Designing a minibinder against a CENP-V/GFA domain-containing protein from Venturiales

Target: MPESKTYTGGCHCGANKFSIPISPPLDSPEQNLMNCNCSICARNGYIFIFTSEDAFDWKSGGFSSMTEYKFKTGKFKHYFCPTCGTSVCVNAEGMGVGLNVRTIDDIDVGSLKITKTYDGKSI

Starting minibinder: SEEERRRRLLEEAFLFFFLFGEFSGEADREVMREILEEMKEEAERSGDEEFQRKARIMERWFEEYVQ

Computed backbone of the complex, before any changes:
Amino acid sequence: MPESKTYTGGCHCGANKFSIPISPPLDSPEQNLMNCNCSICARNGYIFIFTSEDAFDWKSGGFSSMTEYKFKTGKFKHYFCPTCGTSVCVNAEGMGVGLNVRTIDDIDVGSLKITKTYDGKSI
Amino acid sequence: SEEERRRRLLEEAFLFFFLFGEFSGEADREVMREILEEMKEEAERSGDEEFQRKARIMERWFEEYVQ
């Protein structure tokens, strides 16, 4: 069974905070950290891990407390805190959630290995 | 493992639908078709009800977006 680790994170102001189990852990060589240079990712600095909506244990706020921006004909929903502007995640209607690892507490994002980089401008 | 294969397929579907619409072309549609077919095969093989539901969502999205 793959190893699991529980992380906390949230927006900068704390209005939207969560606890979430992630398997494999963020620093595992088997974890798939993803980014792309498409316009919304470039503007928001998204680095994704794939998870599910029901994996979040919201300690404050949550999906209903964040602002939702629909794109890709409404199938993708970008969530950000209306108070501090932190870009938290993208929910792909029923398929899963791309969590912005930059919102996770107590990790050195710069030391993480991005295993998938997508060039949205040249494909 | 089968669980890792299903997770990988969901990740691929997420990223390709995320990127689709900025790169429309026959090659992009063929990649999405291949991902859909792999998801349908895995849904039949595994008997995993949650994955089967997601495969049906992917099929609907493909019919709507990636002809």
């Amino acid at each position: 069974m793959p190893e699991s680790k529980t992380y906390t994170g949230g927006c900068h102001c704390g209005a939207n905070k969560f606890s979430i189990p992630i398997s494999p852990p963020l620093d595992s060589p088997e974890q798939n950290l993803m980014n792309c240079n498409c316009s919304i990712c470039a503007r928001n600095g998204y680095i994704f891990i794939f998870t599910s909506e029901d994996a979040f244990d919201w300690k404050s706020g949550g999906f209903s407390s964040m602002t939702e921006y629909k794109f890709k004909t409404g199938k993708f929903k970008h969530y950000f805190c209306p108070t501090c502007g932190t870009s938290v995640c993208v929910n792909a209607e029923g398929m899963g959630v791309g969590l912005n690892v930059r919102t996770i507490d107590d990790i050195d994002v710069g030391s993480l290995k991005i295993t998938k980089t997508y060039d949205g401008k040249s494909i | 493992s089968e669980e890792e294969r299903r997770r990988r397929l969901l990740e691929e579907a997420f990223l390709f639908f995320f990127l689709f619409g900025e790169f429309s072309g026959e090659a992009d549609r063929e990649v999405m078709r291949e991902i859909l077919e792999e998801m349908k095969e895995e849904a039949e093989r595994s008997g995993d009800e949650e994955f089967q539901r997601k495969a049906r969502i992917m099929e609907r999205w493909f019919e709507e977006y990636v002809q």

Every structure and outcome here was predicted by a model, and none was measured in an experiment.

1. The first mutant carried L10Q, F14N and F18Y. By the model's reckoning, it bound more weakly than its parent, here the starting design. On the binder's first helix, Leu10 and Phe14 had rested against target Phe50, and Phe14 and Phe18 against target Phe76 and Val90. The mutant could not be placed reliably, but polar groups plausibly suited that greasy surface poorly.

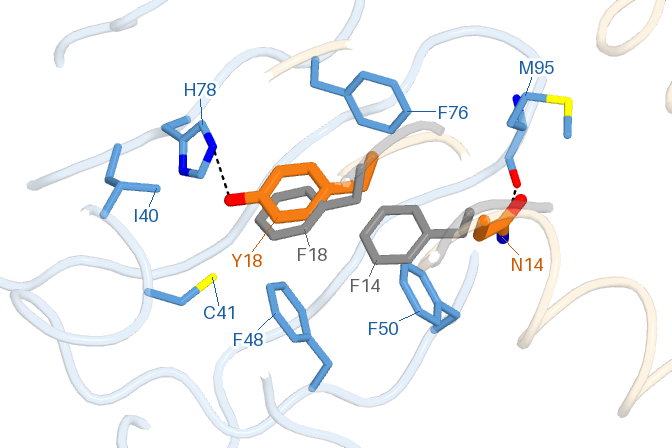
F18Y and F14N near target Phe48, Phe50 and Phe76, with old side chains gray, new ones orange and target residues blue. Only one of the repeated predictions is pictured each time, with dashes for its possible hydrogen bonds; the text follows the consensus of the predictions, so the two can differ.

2. With E11I and L15M, predicted recognition of the target was far poorer. Binder Glu11 had hydrogen-bonded to target Asn32, while binder Leu15 lay against target Met34 and Tyr118. The new pose was uncertain, though an isoleucine side chain could not have kept that bond.

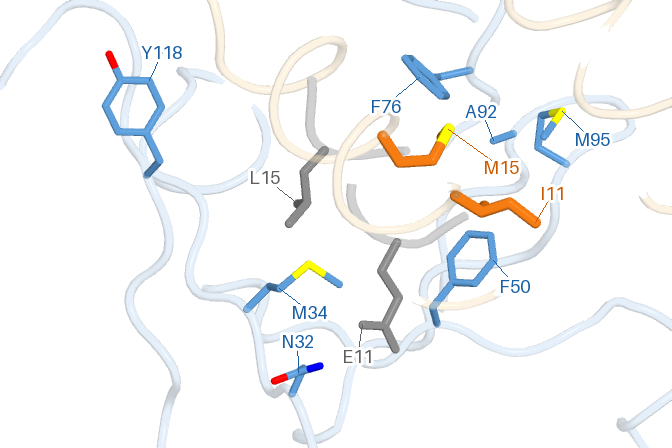
L15M and E11I near target Asn32, Met34 and Tyr118.

3. With E11I and I57V included, the binder was expected to underperform the parent. Ile57, on the binder's third helix, had touched target Gly94 and Met95. No dependable pose emerged, but a second setback involving E11I cast suspicion on that swap.

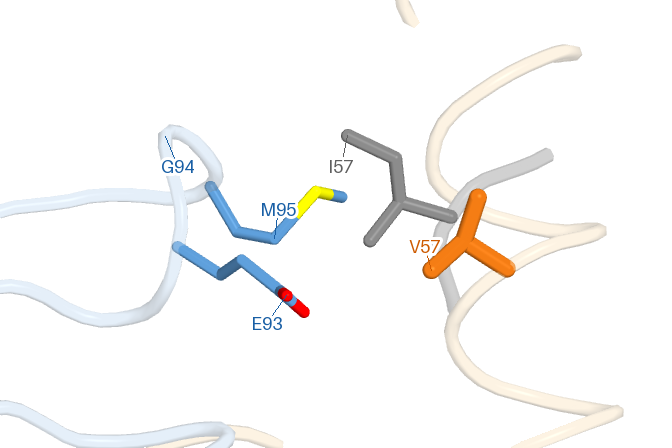
I57V beside target Glu93, Gly94 and Met95.

4. The short version for L10E and F14P: likely much worse binding. The model could not settle on a pose. Glutamate brought a charge to a position that had faced target Phe50, and proline, which disrupts helices, replaced the binder ring that had reached target Phe50, Phe76 and Val90.

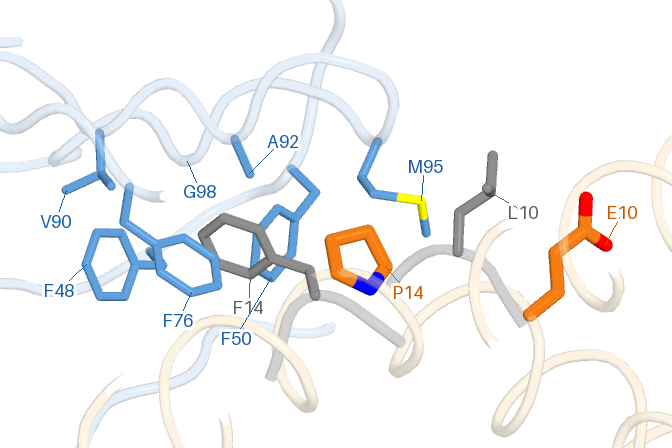
F14P and L10E near target Phe50, Phe76 and Val90.

5. So here was the deal with E22D, F23Y and R53K: predicted binding was far worse. Binder Phe23, in the loop after the first helix, had leaned on target Gly120 and Lys121, while binder Glu22 and Arg53 only grazed the target. With the pose in doubt, the contacts did not explain so large a loss from such conservative swaps.

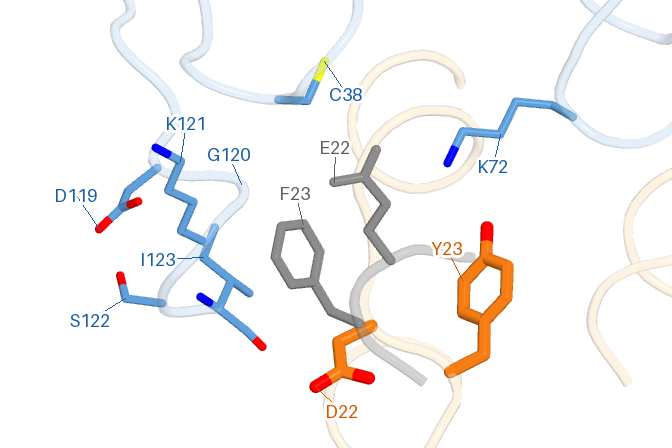
F23Y and E22D, overlaid on the parent's pose, near target Cys38, Gly120 and Lys121.

6. Under L10N, A13R and G21S, modelled binding was impaired. Binder Ala13 had merely brushed target Met95, and binder Gly21 target Lys72, so Leu10, against target Phe50, was the only substantial contact changed. Making it polar may have hurt, although the complex was too uncertain to tell.

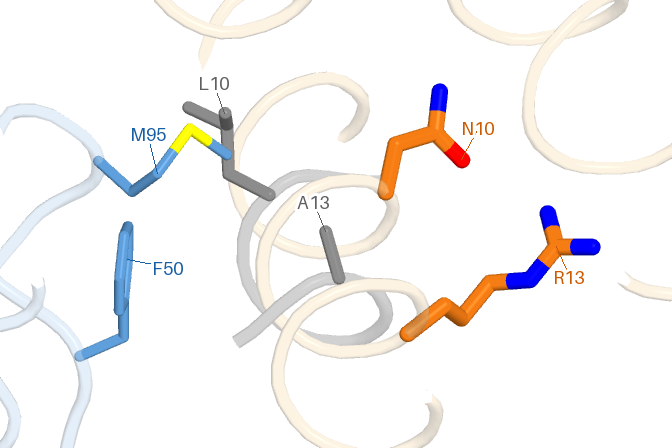
L10N and A13R, overlaid on the parent's pose, near target Phe50 and Met95.

7. Next came F23W and W61F, and the model judged this mutant a much weaker binder. Trp61, on the binder's third helix, had spanned target Lys75, Phe76, Ala92, Glu93 and Met95. A smaller ring might have covered less of that patch, or tryptophan might have crowded binder position 23; there was no trustworthy pose to decide.

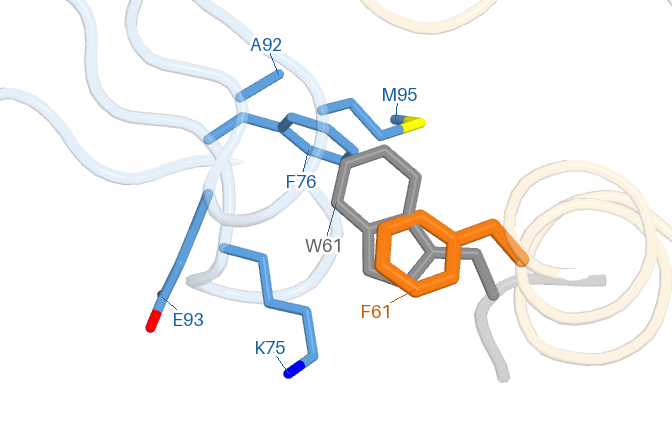
W61F near target Lys75, Phe76, Ala92 and Met95.

8. In the mutant with E12D, L15M and F18H, predicted recognition was better, and it became the parent. Where binder Glu12 had made no lasting contact, Asp12 formed a salt bridge with target Lys116 and a hydrogen bond with target Tyr118. The binder's flexible Met15 added target Asn35, Cys36 and Phe48 to the leucine's contacts. Binder His18 gave up much of the phenylalanine's reach, including target Ile40 and Phe48, but stayed against target Phe76 and hydrogen-bonded to target His78. The new polar pairings may have outweighed that loss, though no swap could be credited alone.

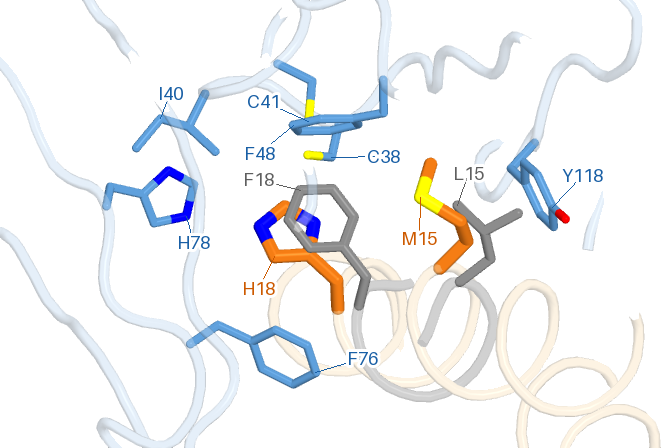
F18H and L15M near target Phe48, Phe76, His78 and Tyr118.

9. Carrying D12Y, W61M and E64N, the binder was predicted to fall far behind the parent. Its placement was unreliable, but the swaps removed the charges behind the salt bridges from binder Asp12 to target Lys116 and from binder Glu64 to target Lys75. The broad ring of binder Trp61 went too, and any of these losses could have mattered.

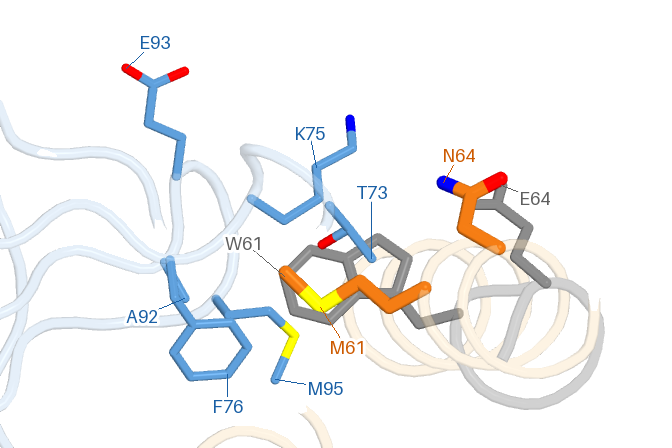
W61M and E64N near target Thr73, Lys75 and Phe76.

10. For L19F and W61Y, in short: likely worse binding. Binder Phe19 reached target Ile123 but lost the leucine's contact with target Tyr118. Binder Tyr61 hydrogen-bonded to the backbone of target Glu93, yet no longer covered target Ala92 and Met95. The new bond perhaps did not repay the lost nonpolar contact.

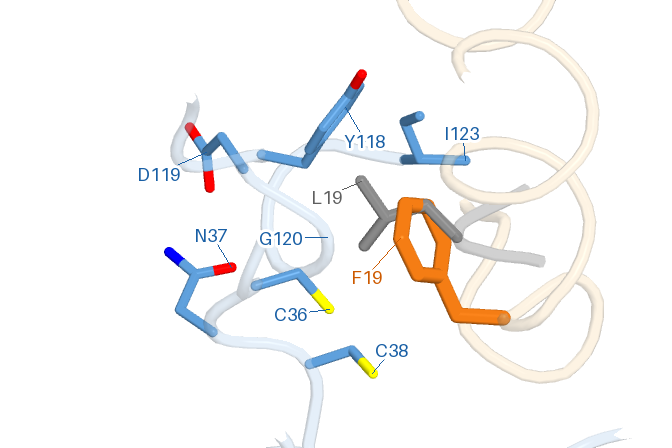
L19F near target Cys36, Cys38, Tyr118 and Ile123.

11. Then there was the mutant with E11L, E22D and F23Y, which the model expected to bind worse. Binder Leu11 kept the glutamate's neighbors but not its hydrogen bond to target Asn32, as suspected earlier for isoleucine. Binder Asp22 still bonded to target Ser39 but lost target Phe71, and binder Tyr23 lost target Lys121. These losses may have added up.

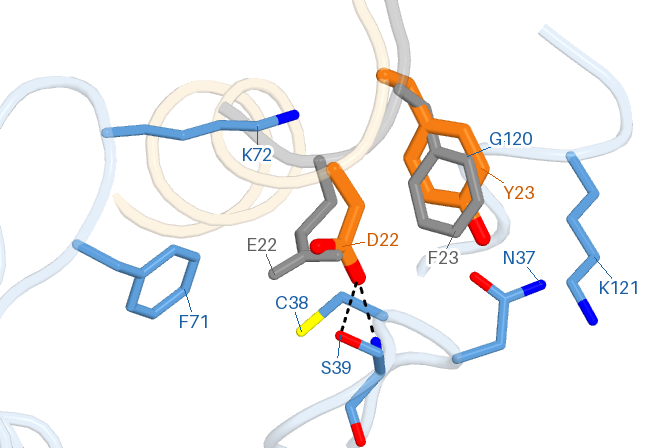
E22D and F23Y near target Cys38, Ser39, Phe71 and Lys121.

12. With F14L, L19I and E22R, computed binding suffered. Binder Leu14 kept target Phe50 and Phe76 and picked up Met95, but lost the target's Val90, Ala92 and Gly96 to Gly98, suggesting that being nonpolar was not enough there. Binder Ile19 traded contact with target Cys38 for a backbone hydrogen bond to target Lys72. Binder Arg22 held nothing steadily, forfeiting the bond to target Ser39.

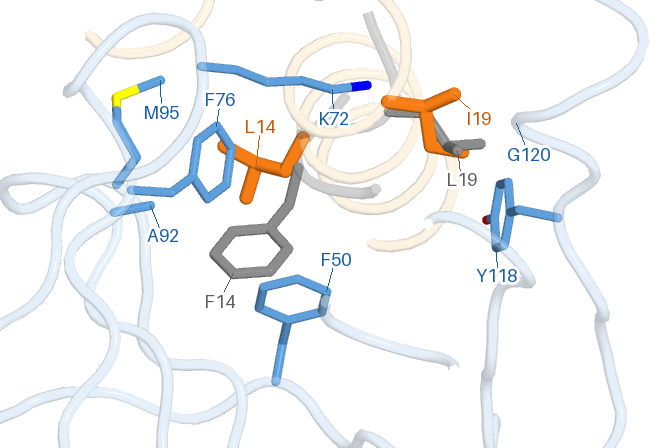
F14L and L19I near target Phe50, Phe76, Ala92 and Tyr118.

13. The mutant with F14H, E22I and K54R was, by the model's estimate, far weaker than the parent. No convincing pose was found. Histidine put a smaller, polar ring in the nonpolar site of binder Phe14, and the isoleucine side chain could not bond to target Ser39. The effect of replacing binder Lys54, which had bonded to the backbone of target Met95, was unclear.

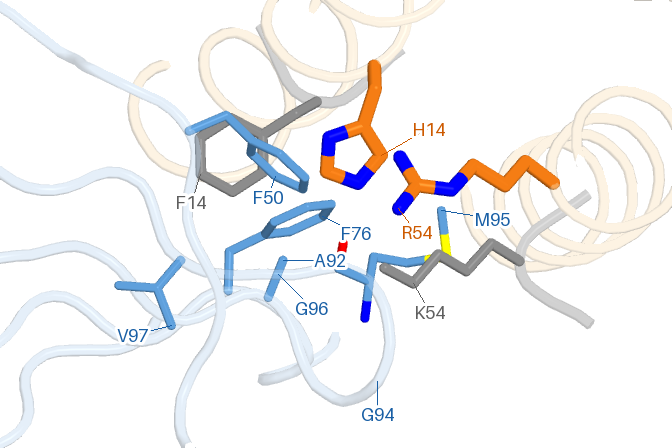
F14H and K54R near target Phe50, Phe76 and Met95.

14. With L19Q and M58F, predicted recognition improved, and both swaps were carried forward. Binder Leu19 had simply rested against target Cys36, Cys38, Tyr118 and Gly120, whereas Gln19 hydrogen-bonded to the backbone of target Tyr118 and Gly120. Available backbone groups may explain why an amide suited a site where phenylalanine and isoleucine had brought no gain. Binder Phe58 touched target Met95 more lightly than the methionine had, so Gln19 seemed the likelier contributor.

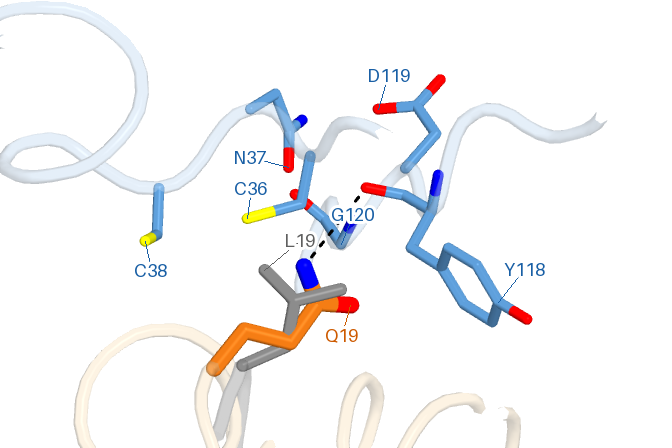
L19Q near target Cys36, Tyr118 and Gly120.

15. Given G21Q and I57V, the binder was expected to outbind the parent, and it took the parent's place. Binder Gly21, having no side chain, had only skimmed the target. Gln21 lay along target Phe71, Lys72, Thr73 and Phe76, and hydrogen-bonded to both the backbone and side chain of Thr73. Binder Val57 kept target Met95 but lost Gly94, and the salt bridge from binder Glu64 disappeared. Filling the gap at position 21 was the more plausible source of the gain.

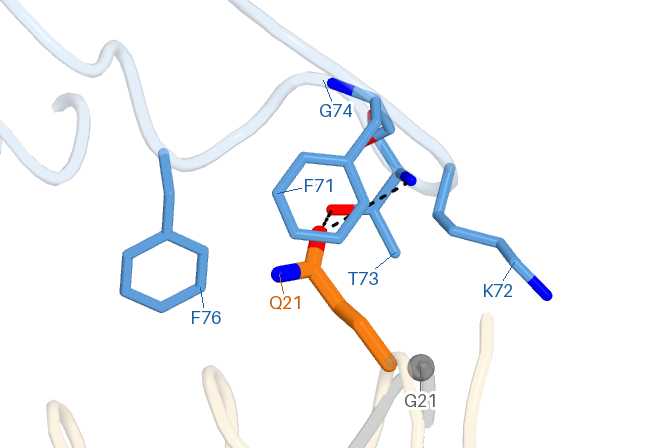
G21Q beside target Phe71, Lys72, Thr73 and Phe76.

16. The brief verdict on E11I, F16Y and F23H: likely worse binding. Binder Ile11 touched target Asn32 without the glutamate's hydrogen bond. Binder His23 kept target Gly120 but let go of Cys38 and Lys121. Binder Tyr16 sat against target Tyr118 just as the phenylalanine had, which pointed toward the other two swaps.

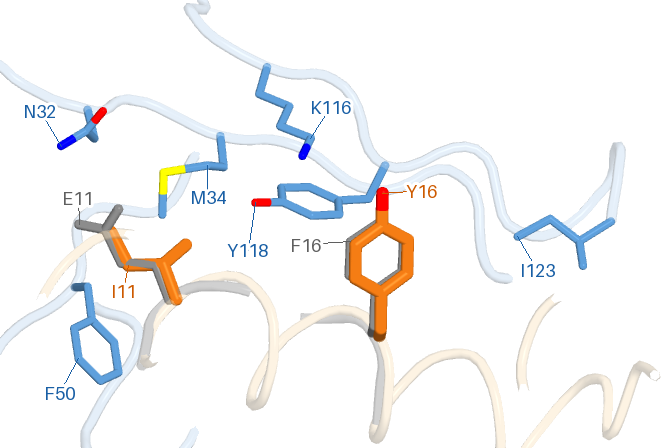
E11I and F16Y near target Asn32, Met34, Phe50 and Tyr118.

17. Here was how E37R, R53K and V57I came out: predicted binding was about the same, and the parent stayed. Position 37, on the binder's second helix, made no stable contact with either charge. Binder Lys53 lost the arginine's hydrogen bond to the backbone of target Gly94, while binder Ile57 regained contact with that glycine. These changes either offset each other or mattered little.

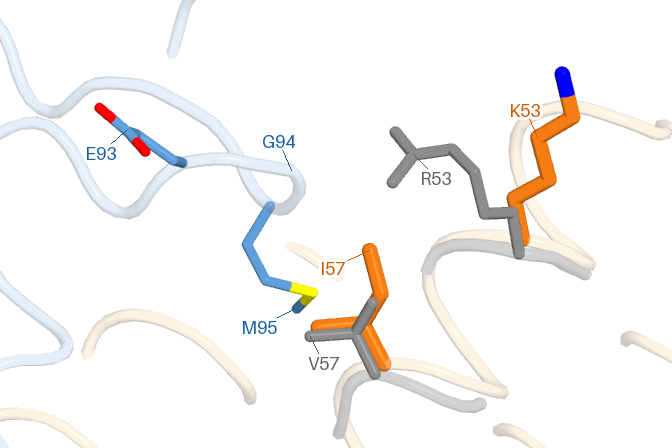
V57I and R53K beside target Glu93, Gly94 and Met95.

18. Under F14Q, E22Q and K54R, modelled binding was severely impaired. Binder Gln22 kept its hydrogen bonds to target Ser39, and binder Arg54 kept the bond to the backbone of target Met95. Binder Gln14, however, lost target Phe76, Val90 and Gly96 to Gly98, and nearby binder Leu10 slipped off target Phe50. Removing the ring was the most likely cause.

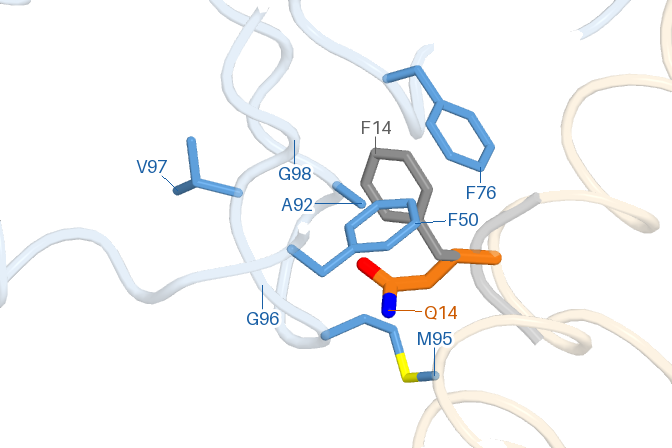
F14Q near target Phe50, Phe76, Ala92 and Met95.

19. With E4A, F16Y and D28L, the model reckoned the mutant a stronger binder, and all three swaps were kept. Binder position 4 had no persistent contact before or after, Tyr16 stayed against target Tyr118, and Leu28, on the binder's second helix, met target Ile123 as the aspartate had. Leucine is a more natural partner for isoleucine, but the largely unchanged contacts did not clearly explain the gain.

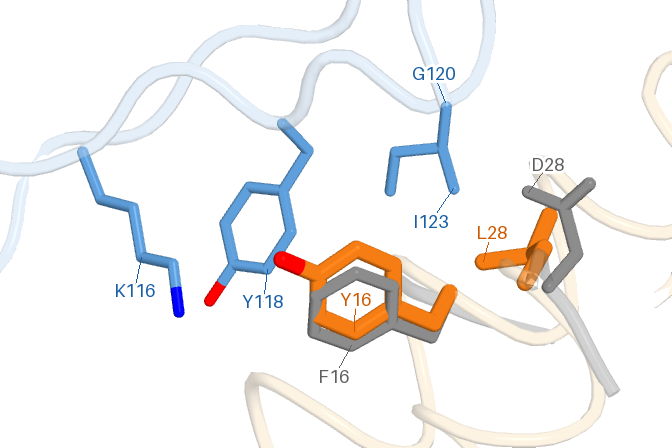
F16Y and D28L near target Tyr118 and Ile123.

That mutant was the best overall, with a confidently modelled interface and far better predicted binding than the starting design. It carried E4A, E12D, L15M, F16Y, F18H, L19Q, G21Q, D28L, I57V and M58F.

Final minibinder: SEEARRRRLLEDAFMYFHQFQEFSGEALREVMREILEEMKEEAERSGDEEFQRKARVFERWFEEYVQ

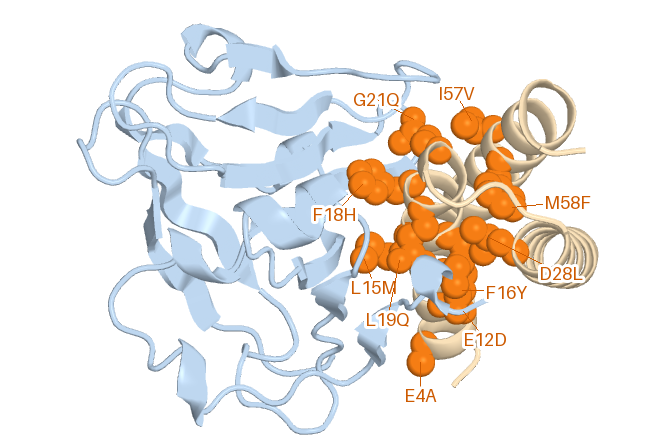
The final complex, with the target pale blue, the binder pale orange and side chains that differ from the start as orange spheres.

So what did this target want? Since swaps always came in groups, each preference is an inference. The predictions favored a nonpolar center on the binder's first helix, with Phe14 against target Phe50, Phe76 and Val90, flanked by Leu10 and Met15. On the binder's third helix, they favored the large ring of Trp61 over target Lys75, Ala92 and Met95, while position 57 tolerated valine or isoleucine. Binder Phe23 near target Gly120 and Lys121, and Leu28 against target Ile123, covered the other end.

Around that center, the predictions favored polar side chains with specific partners: binder Glu11 with target Asn32, binder Asp12 with target Lys116 and Tyr118, binder His18 with target His78, binder Gln19 with the target backbone at Tyr118 and Gly120, binder Gln21 with target Thr73, and binder Glu22 with target Ser39. They argued against smaller or polar replacements for binder Phe14 and Trp61, polar residues at binder position 10, other rings at 23, and nonpolar side chains that give up the hydrogen bonds at 11 and 22.